The target was a nuclear pore complex subunit from Bacteroidota, possibly a single domain of it: METIEIVGTNKSPFVKFDAEVGLIEIKGRSAIENTIEFYKPLVEWISLYRSSPKASTEIKIYLEYFNTATSKCLTDLFKEIDALFKDGYQVNFNWYYEDEDILESGQDYQSFLKVPFNMVELEIAD

The starting binder was a nanobody, numbered sequentially along its chain: QVQLVETGGGLVQTGGSLRLSCKASGRPLSIYTMGWFRQAPGKERDFVAKISALRGRETYADSVKGRFTISRDNASNMVYLLMNNLKPEDTAVYYCAAVSPPFGYGKYAEDYDYWGQGTQVTVSS

The two are predicted to dock like this:
Amino acid sequence: METIEIVGTNKSPFVKFDAEVGLIEIKGRSAIENTIEFYKPLVEWISLYRSSPKASTEIKIYLEYFNTATSKCLTDLFKEIDALFKDGYQVNFNWYYEDEDILESGQDYQSFLKVPFNMVELEIAD
Amino acid sequence: QVQLVETGGGLVQTGGSLRLSCKASGRPLSIYTMGWFRQAPGKERDFVAKISALRGRETYADSVKGRFTISRDNASNMVYLLMNNLKPEDTAVYYCAAVSPPFGYGKYAEDYDYWGQGTQVTVSS
Repeated sequence: METIEIVGTNKSPFVKFDAEVGLIEIKGRSAIENTIEFYKPLVEWISLYRSSPKASTEIKIYLEYFNTATSKCLTDLFKEIDALFKDGYQVNFNWYYEDEDILESGQDYQSFLKVPFNMVELEIAD
Repeated sequence: QVQLVETGGGLVQTGGSLRLSCKASGRPLSIYTMGWFRQAPGKERDFVAKISALRGRETYADSVKGRFTISRDNASNMVYLLMNNLKPEDTAVYYCAAVSPPFGYGKYAEDYDYWGQGTQVTVSS
């Protein structure tokens, strides 16, 4: 499978999906105008990855901000990851947060899914 | 489809208090994160407070912390905003808003799906 790597902007996150090492990483800000167009290929990539996944997959989600349109697309994306976990593979799901609003968003997703989230508090840097 | 109706607005002196009420109908209030926003003339709708659906966590704008209290009563399908120590800059139309988890950051008007008609609060000098 081809690696996905997308450079982040002020309105769209950095993305790195690498099937050779089992990495799914989304980082930054998501306030994209056409949210479905951005996220649909990412959901499809994870669906294909599930047909021959690594024994262990590392998930790194660090969103400083995201809007409600993004939250709906993330639901579809996280359901594919949850399905990978339900298929019996090891999934290390890391939800990084700097404030309580992002922490609570991660807690909401975890309440709807079976895969356990590791909630990782980041210290506010200088 | 949830419908939201605000009541309790009015004219009050500086330093006074008001309690706004928001009645939800059509759907149980318990499934929504509820927010209060306000809009002064010529300005955008600004975040005031929210109370989360699943954990009841209260969040306030810095300008109202310590003066305003959001609360909910799921049995009566009501959300309240108790406003103490009111100031002229609190003058605005106040709106009740709702969104079900999962949702975005929850501090912007675009994060909420359902809105009331608004109730006017006027704080005189």

All structures and changes in binding described here came from computation, not from measurement.

## Trial 1: P101G

The substitution P101G removed a proline in the binder's CDR3 that rested against target D108 and F112. It was predicted to diminish binding greatly, and the starting nanobody remained the working design. No reliable model of the complex emerged. Glycine lacks both the packing surface and the backbone restraint of proline, and either loss may have mattered.

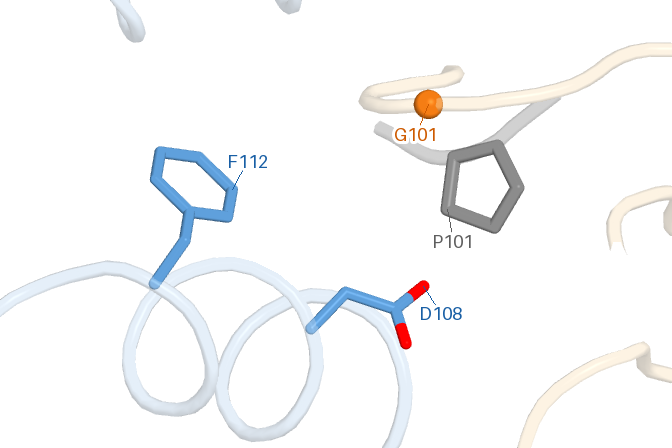
P101G beside target D108 and F112, with the old side chain gray, the new residue orange and target residues blue. In every panel, a dashed line is a polar contact in that particular model; the text goes by what most predictions agree on, which may be fewer bonds.

## Trial 2: P101F+P102L

P101F+P102L replaced two adjacent binder prolines. The first lay against target D108 and F112, while the second touched target Y109 and F112 and hydrogen-bonded through its backbone to target S71. The pair was expected to reduce affinity sharply. The variant could not be placed with confidence, but the result suggested that larger hydrophobic side chains could not stand in for this compact, rigid segment.

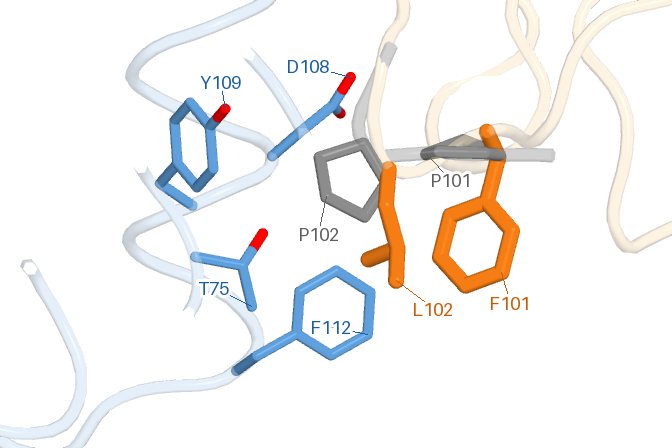
P101F+P102L with target T75, D108, Y109 and F112.

## Trial 3: R55D+F103L

R55D+F103L altered two binder loops. In CDR2, R55 formed salt bridges with target E104 and D108, packed against E104 and Q107, and hydrogen-bonded to Q107 and the E104 backbone. In CDR3, F103 touched target T68. Together the substitutions were predicted to destabilize the complex severely.

The new aspartate only grazed target Q107, while the backbones of binder L103 and G104 gained hydrogen bonds to target S105. A negative charge beside an acidic helix was the likelier liability, although the trial did not separate the two effects.

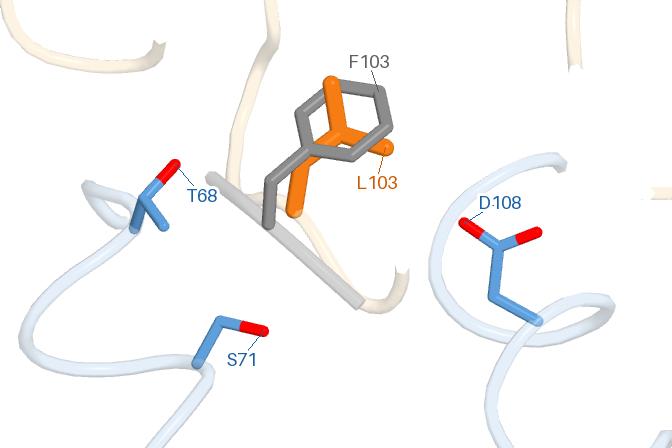
F103L with target T68, S71 and D108.

## Trial 4: R55Y

R55Y put tyrosine in place of the binder arginine that engaged target E104, Q107 and D108. This was predicted to diminish binding markedly, and it yielded no dependable pose. Tyrosine can pack and donate a hydrogen bond, so the missing positive charge was a plausible cause.

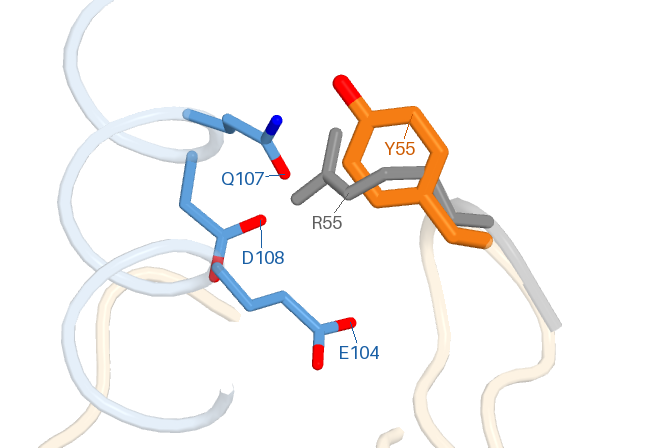
R55Y with target E104, Q107 and D108.

## Trial 5: P102F

P102F changed only the binder proline that contacted target S71, Y109 and F112. The substitution was expected to reduce affinity greatly. The phenylalanine kept none of those contacts and merely brushed target D108. Binder P101 lost its packing on that aspartate, and binder R55 lost its salt bridge and hydrogen bond to target E104, although hydrogen bonds to target Q107 and Y65 appeared. The bulky ring probably fitted the proline's site poorly and displaced its neighbors.

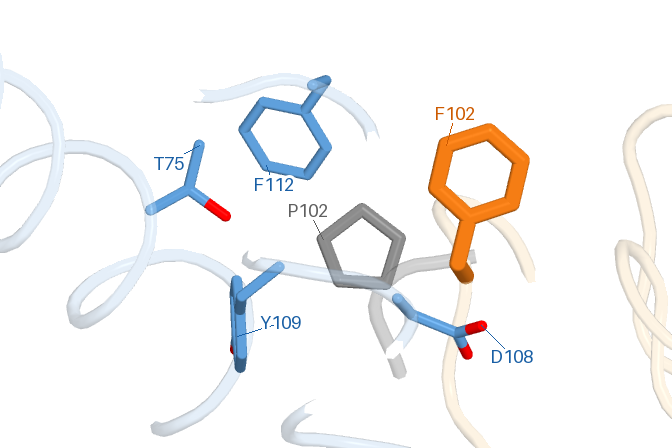
P102F with target T75, D108, Y109 and F112.

## Trial 6: K50A+D111N

K50A+D111N neutralized two binder residues: K50, which formed a salt bridge with target D101, and D111, which hydrogen-bonded to target T68. The combination was predicted to destabilize the complex.

The alanine made no lasting contact, whereas the asparagine kept its bonds and added contacts with target Y65, N67 and T68. Elsewhere, binder Y105 exchanged a hydrogen bond to the target backbone at F66 for one at E64, and binder P101 left target D108. The lost salt bridge may have outweighed the gains, but neither substitution was tested alone.

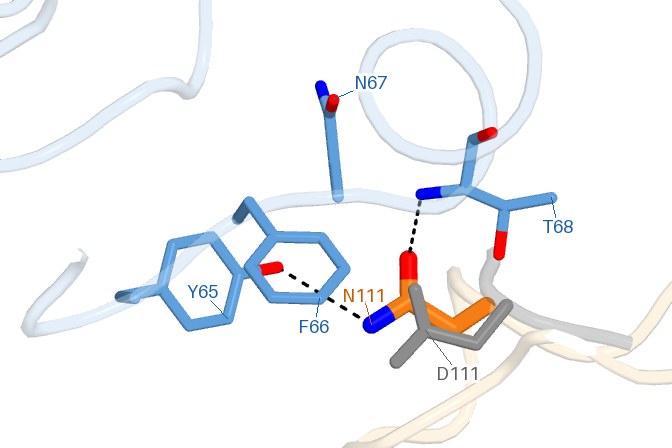
D111N with target Y65, F66, N67 and T68.

## Trial 7: R55P

With R55P, proline replaced the binder arginine that bridged target E104 and D108. The change was predicted to diminish binding steeply, and no trustworthy pose was found. Proline may have distorted CDR2, but the simplest inference was the loss it shared with aspartate and tyrosine: a long, cationic side chain able to reach two carboxylates one helical turn apart.

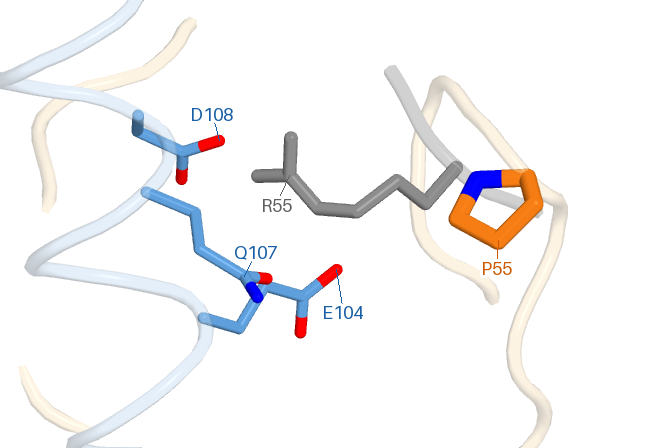
R55P with target E104, Q107 and D108.

## Trial 8: T59R+P101F

T59R+P101F changed a binder threonine that only skimmed target D101, along with the proline lying on target D108 and F112. This pairing was expected to reduce affinity by a wide margin.

The new arginine formed a salt bridge with target D101, the phenylalanine kept the proline's partners, and CDR3 gained packing on target F66, S71 and K72. However, binder R55 lost its polar bonds to target E104, and binder P102 its hydrogen bond to target S71. The added contacts apparently could not compensate for disturbing established ones.

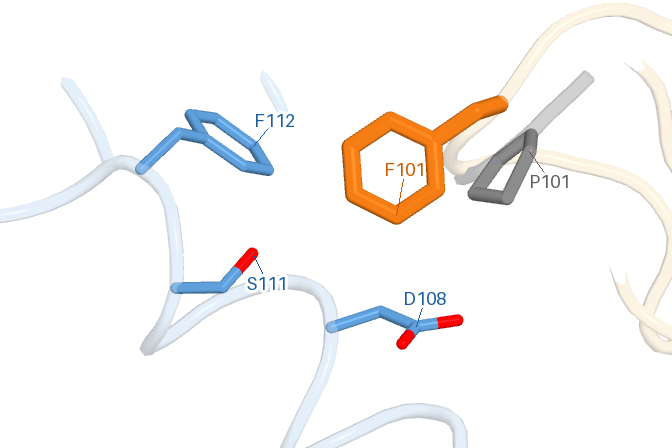
P101F with target D108, S111 and F112.

## Trial 9: R57S

R57S shortened a binder arginine in CDR2 that formed salt bridges with target E100, D101 and E104 and lay against both glutamates. It was predicted to destabilize the complex greatly. The modelled pose was too uncertain to interpret, but serine presumably had neither the reach nor the charge to serve this acidic cluster.

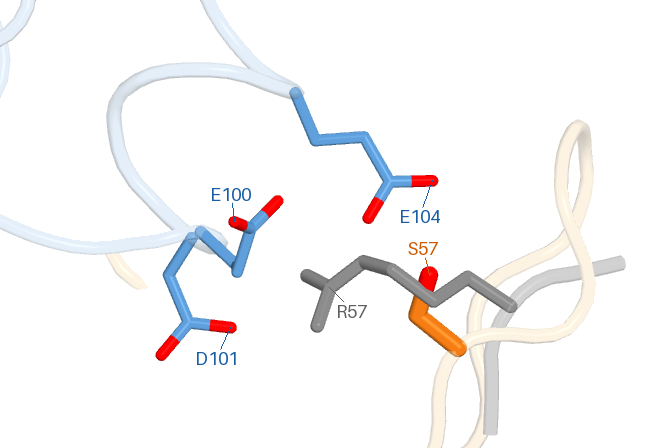
R57S with target E100, D101 and E104.

## Trial 10: P102L+K107R

P102L+K107R replaced the binder proline at target S71, Y109 and F112, and the binder lysine paired with target D101. The two were predicted to diminish binding severely, leaving no credible pose. Since arginine preserves charge and earlier replacements of binder P102 had fared poorly, suspicion fell on the leucine, though K107R could not be cleared.

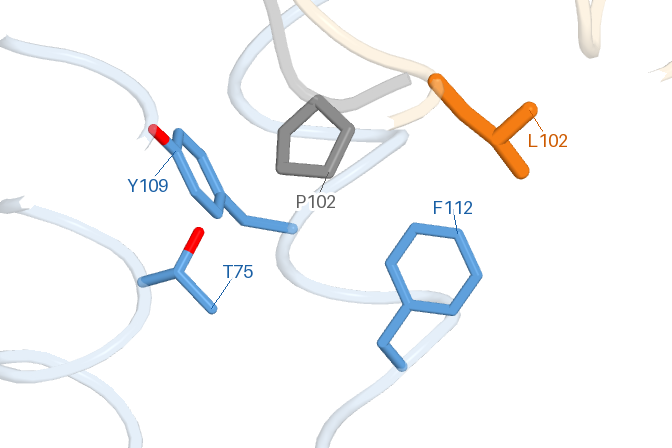
P102L with target T75, Y109 and F112.

## Trial 11: Y105V

Y105V removed a binder tyrosine that nestled against target Y65, D99, D101 and I102, hydrogen-bonded to D99, and paired backbone to backbone with target F66. The substitution was expected to reduce affinity sharply. Valine retained only the packing on target Y65 and D101, and binder R55 stopped packing on target E104. A short, branched side chain probably could not span this site or satisfy its polar groups.

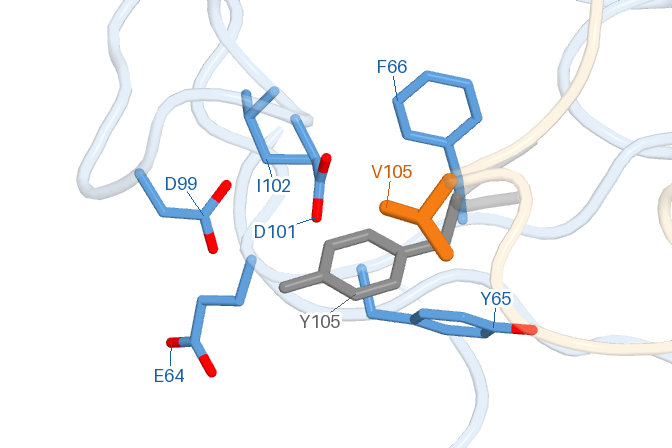
Y105V with target E64, Y65, F66, D99, D101 and I102.

## Trial 12: F103V

F103V placed a smaller side chain where the binder's phenylalanine leaned on target T68. It was predicted to boost binding and entered the working design.

The backbones of binder V103 and G104 now hydrogen-bonded to target S105, and binder E110 reached target N67. Removing the ring may have let the loop settle against the target helix. The same backbone bonds had appeared with leucine in trial 3, which supported the suspicion that R55D caused that setback.

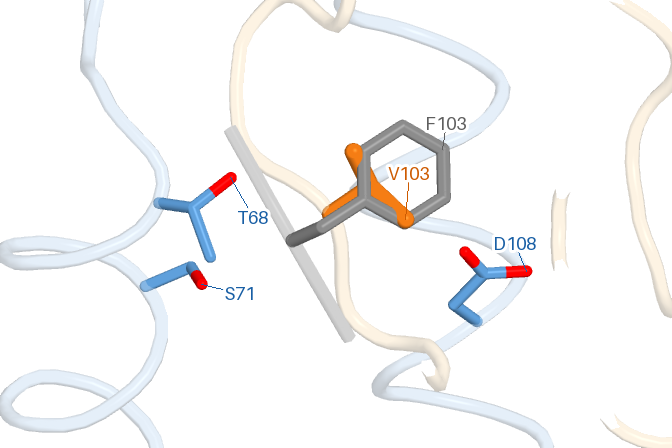
F103V with target T68, S71 and D108.

## Trial 13: Y105Q

Y105Q introduced a flexible amide in place of the binder tyrosine that contacted target Y65, F66, D99, D101 and I102. It was predicted to destabilize the complex relative to the working design and was not kept.

Glutamine preserved the contacts with target Y65, F66 and I102 and added a hydrogen bond to the target E64 backbone. It did not engage target D99 or D101, which may have accounted for the decline.

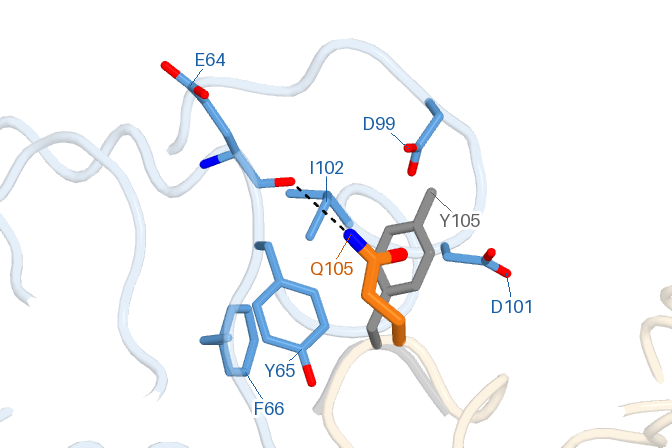
Y105Q with target E64, Y65, F66, D99, D101 and I102.

## Trial 14: G106A

G106A added a methyl group to a CDR3 residue that had no persistent contact with the target. The substitution was expected to enhance affinity, and it joined F103V in the working design.

Alanine made no steady contact either, so the effect seemed indirect, perhaps through a more restrained loop. Binder R57 gained packing on target D101, binder P102 on target D108, and binder Y105 switched its hydrogen bond with the target backbone from F66 to E64. Binder G104 lost its bonds to target T68 and S105, so the contacts alone did not clearly explain the gain.

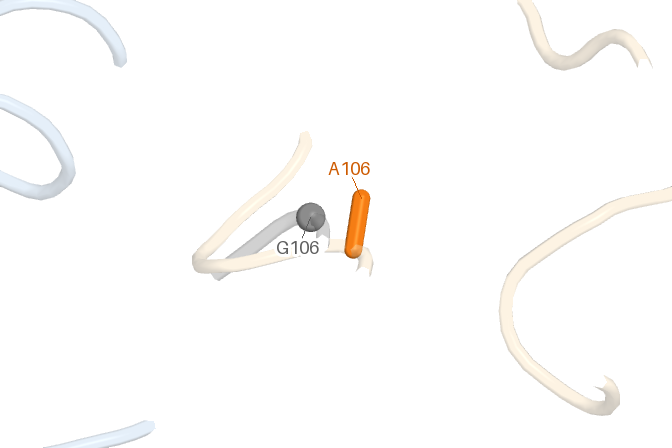
G106A, with no target residue near enough to be drawn.

## Trial 15: P102F+D113A

P102F+D113A replaced binder P102, by then in contact with target S71, D108, Y109 and F112, and binder D113, which formed a salt bridge with target K72. The pair was predicted to diminish binding greatly and was set aside. No pose could be assigned with confidence. P102F alone had been costly in trial 5 and may have sufficed here, leaving the value of the salt bridge unresolved.

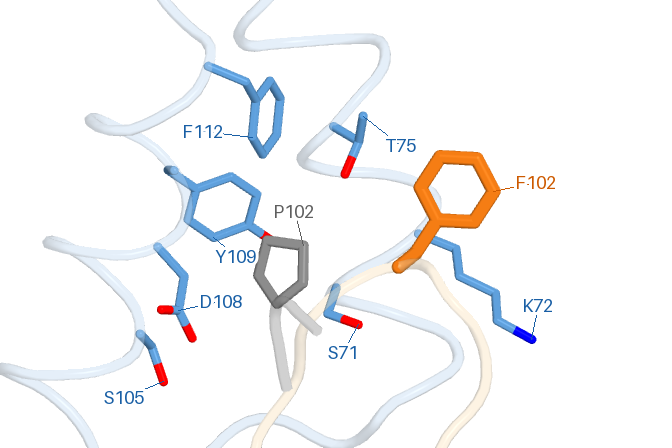
P102F laid onto the earlier design's pose, with target S71, K72, T75, S105, D108, Y109 and F112.

## Trial 16: T33N+Y105Q

T33N+Y105Q changed a CDR1 threonine with no stable target contact, together with the binder tyrosine that now touched target E64, Y65, D99, D101 and I102. The combination was predicted to stabilize the complex, and both substitutions were retained.

The asparagine likewise made no lasting contact. The glutamine hydrogen-bonded to target D99 and the E64 backbone and packed against target Y65, D101 and I102, while binder D111 lost its packing on target T68. Glutamine thus reached both aspartates it had missed in trial 13. T33N, the earlier G106A or both may have repositioned the loop, so no single substitution could be credited.

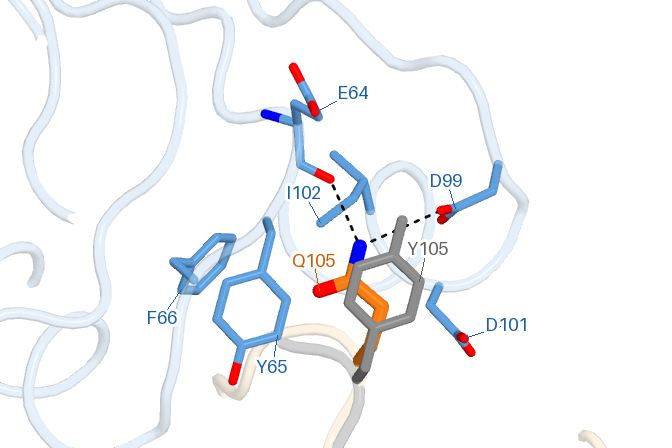
Y105Q in the T33N+Y105Q variant, with target E64, Y65, F66, D99, D101 and I102.

## The design and its interface

The best design overall carried T33N+F103V+Y105Q+G106A, which together were expected to enhance affinity greatly over the start. Its interface was modelled with confidence.

Its sequence was: QVQLVETGGGLVQTGGSLRLSCKASGRPLSIYNMGWFRQAPGKERDFVAKISALRGRETYADSVKGRFTISRDNASNMVYLLMNNLKPEDTAVYYCAAVSPPVGQAKYAEDYDYWGQGTQVTVSS

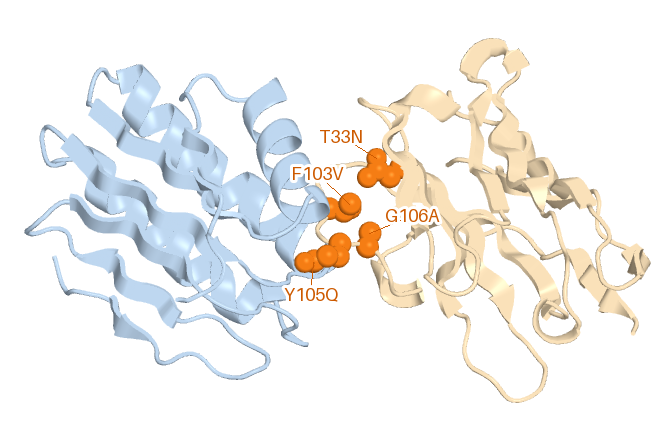
The whole final complex, with the target pale blue, the binder pale orange and side chains that differ from the start as orange spheres.

The predictions favored positive charge facing the target's acidic helix: binder R55 across target E104 and D108, binder R57 at target E100, D101 and E104, and probably binder K50 beside target D101. They also favored prolines at binder positions 101 and 102, the latter seated on target Y109 and F112 with its backbone bonded to target S71. Valine was preferred to phenylalanine at binder position 103, and alanine to glycine at 106.

Binder position 105 appeared to need a long side chain that hydrogen-bonded to target D99, either tyrosine or, alongside binder N33 and A106, glutamine. Binder D111 and D113 engaged target T68 and K72, though their individual worth was untested. The predictions argued against removing either interface arginine, replacing either proline or shortening residue 105 to valine, and against accepting new contacts at the expense of the salt bridges to the acidic helix.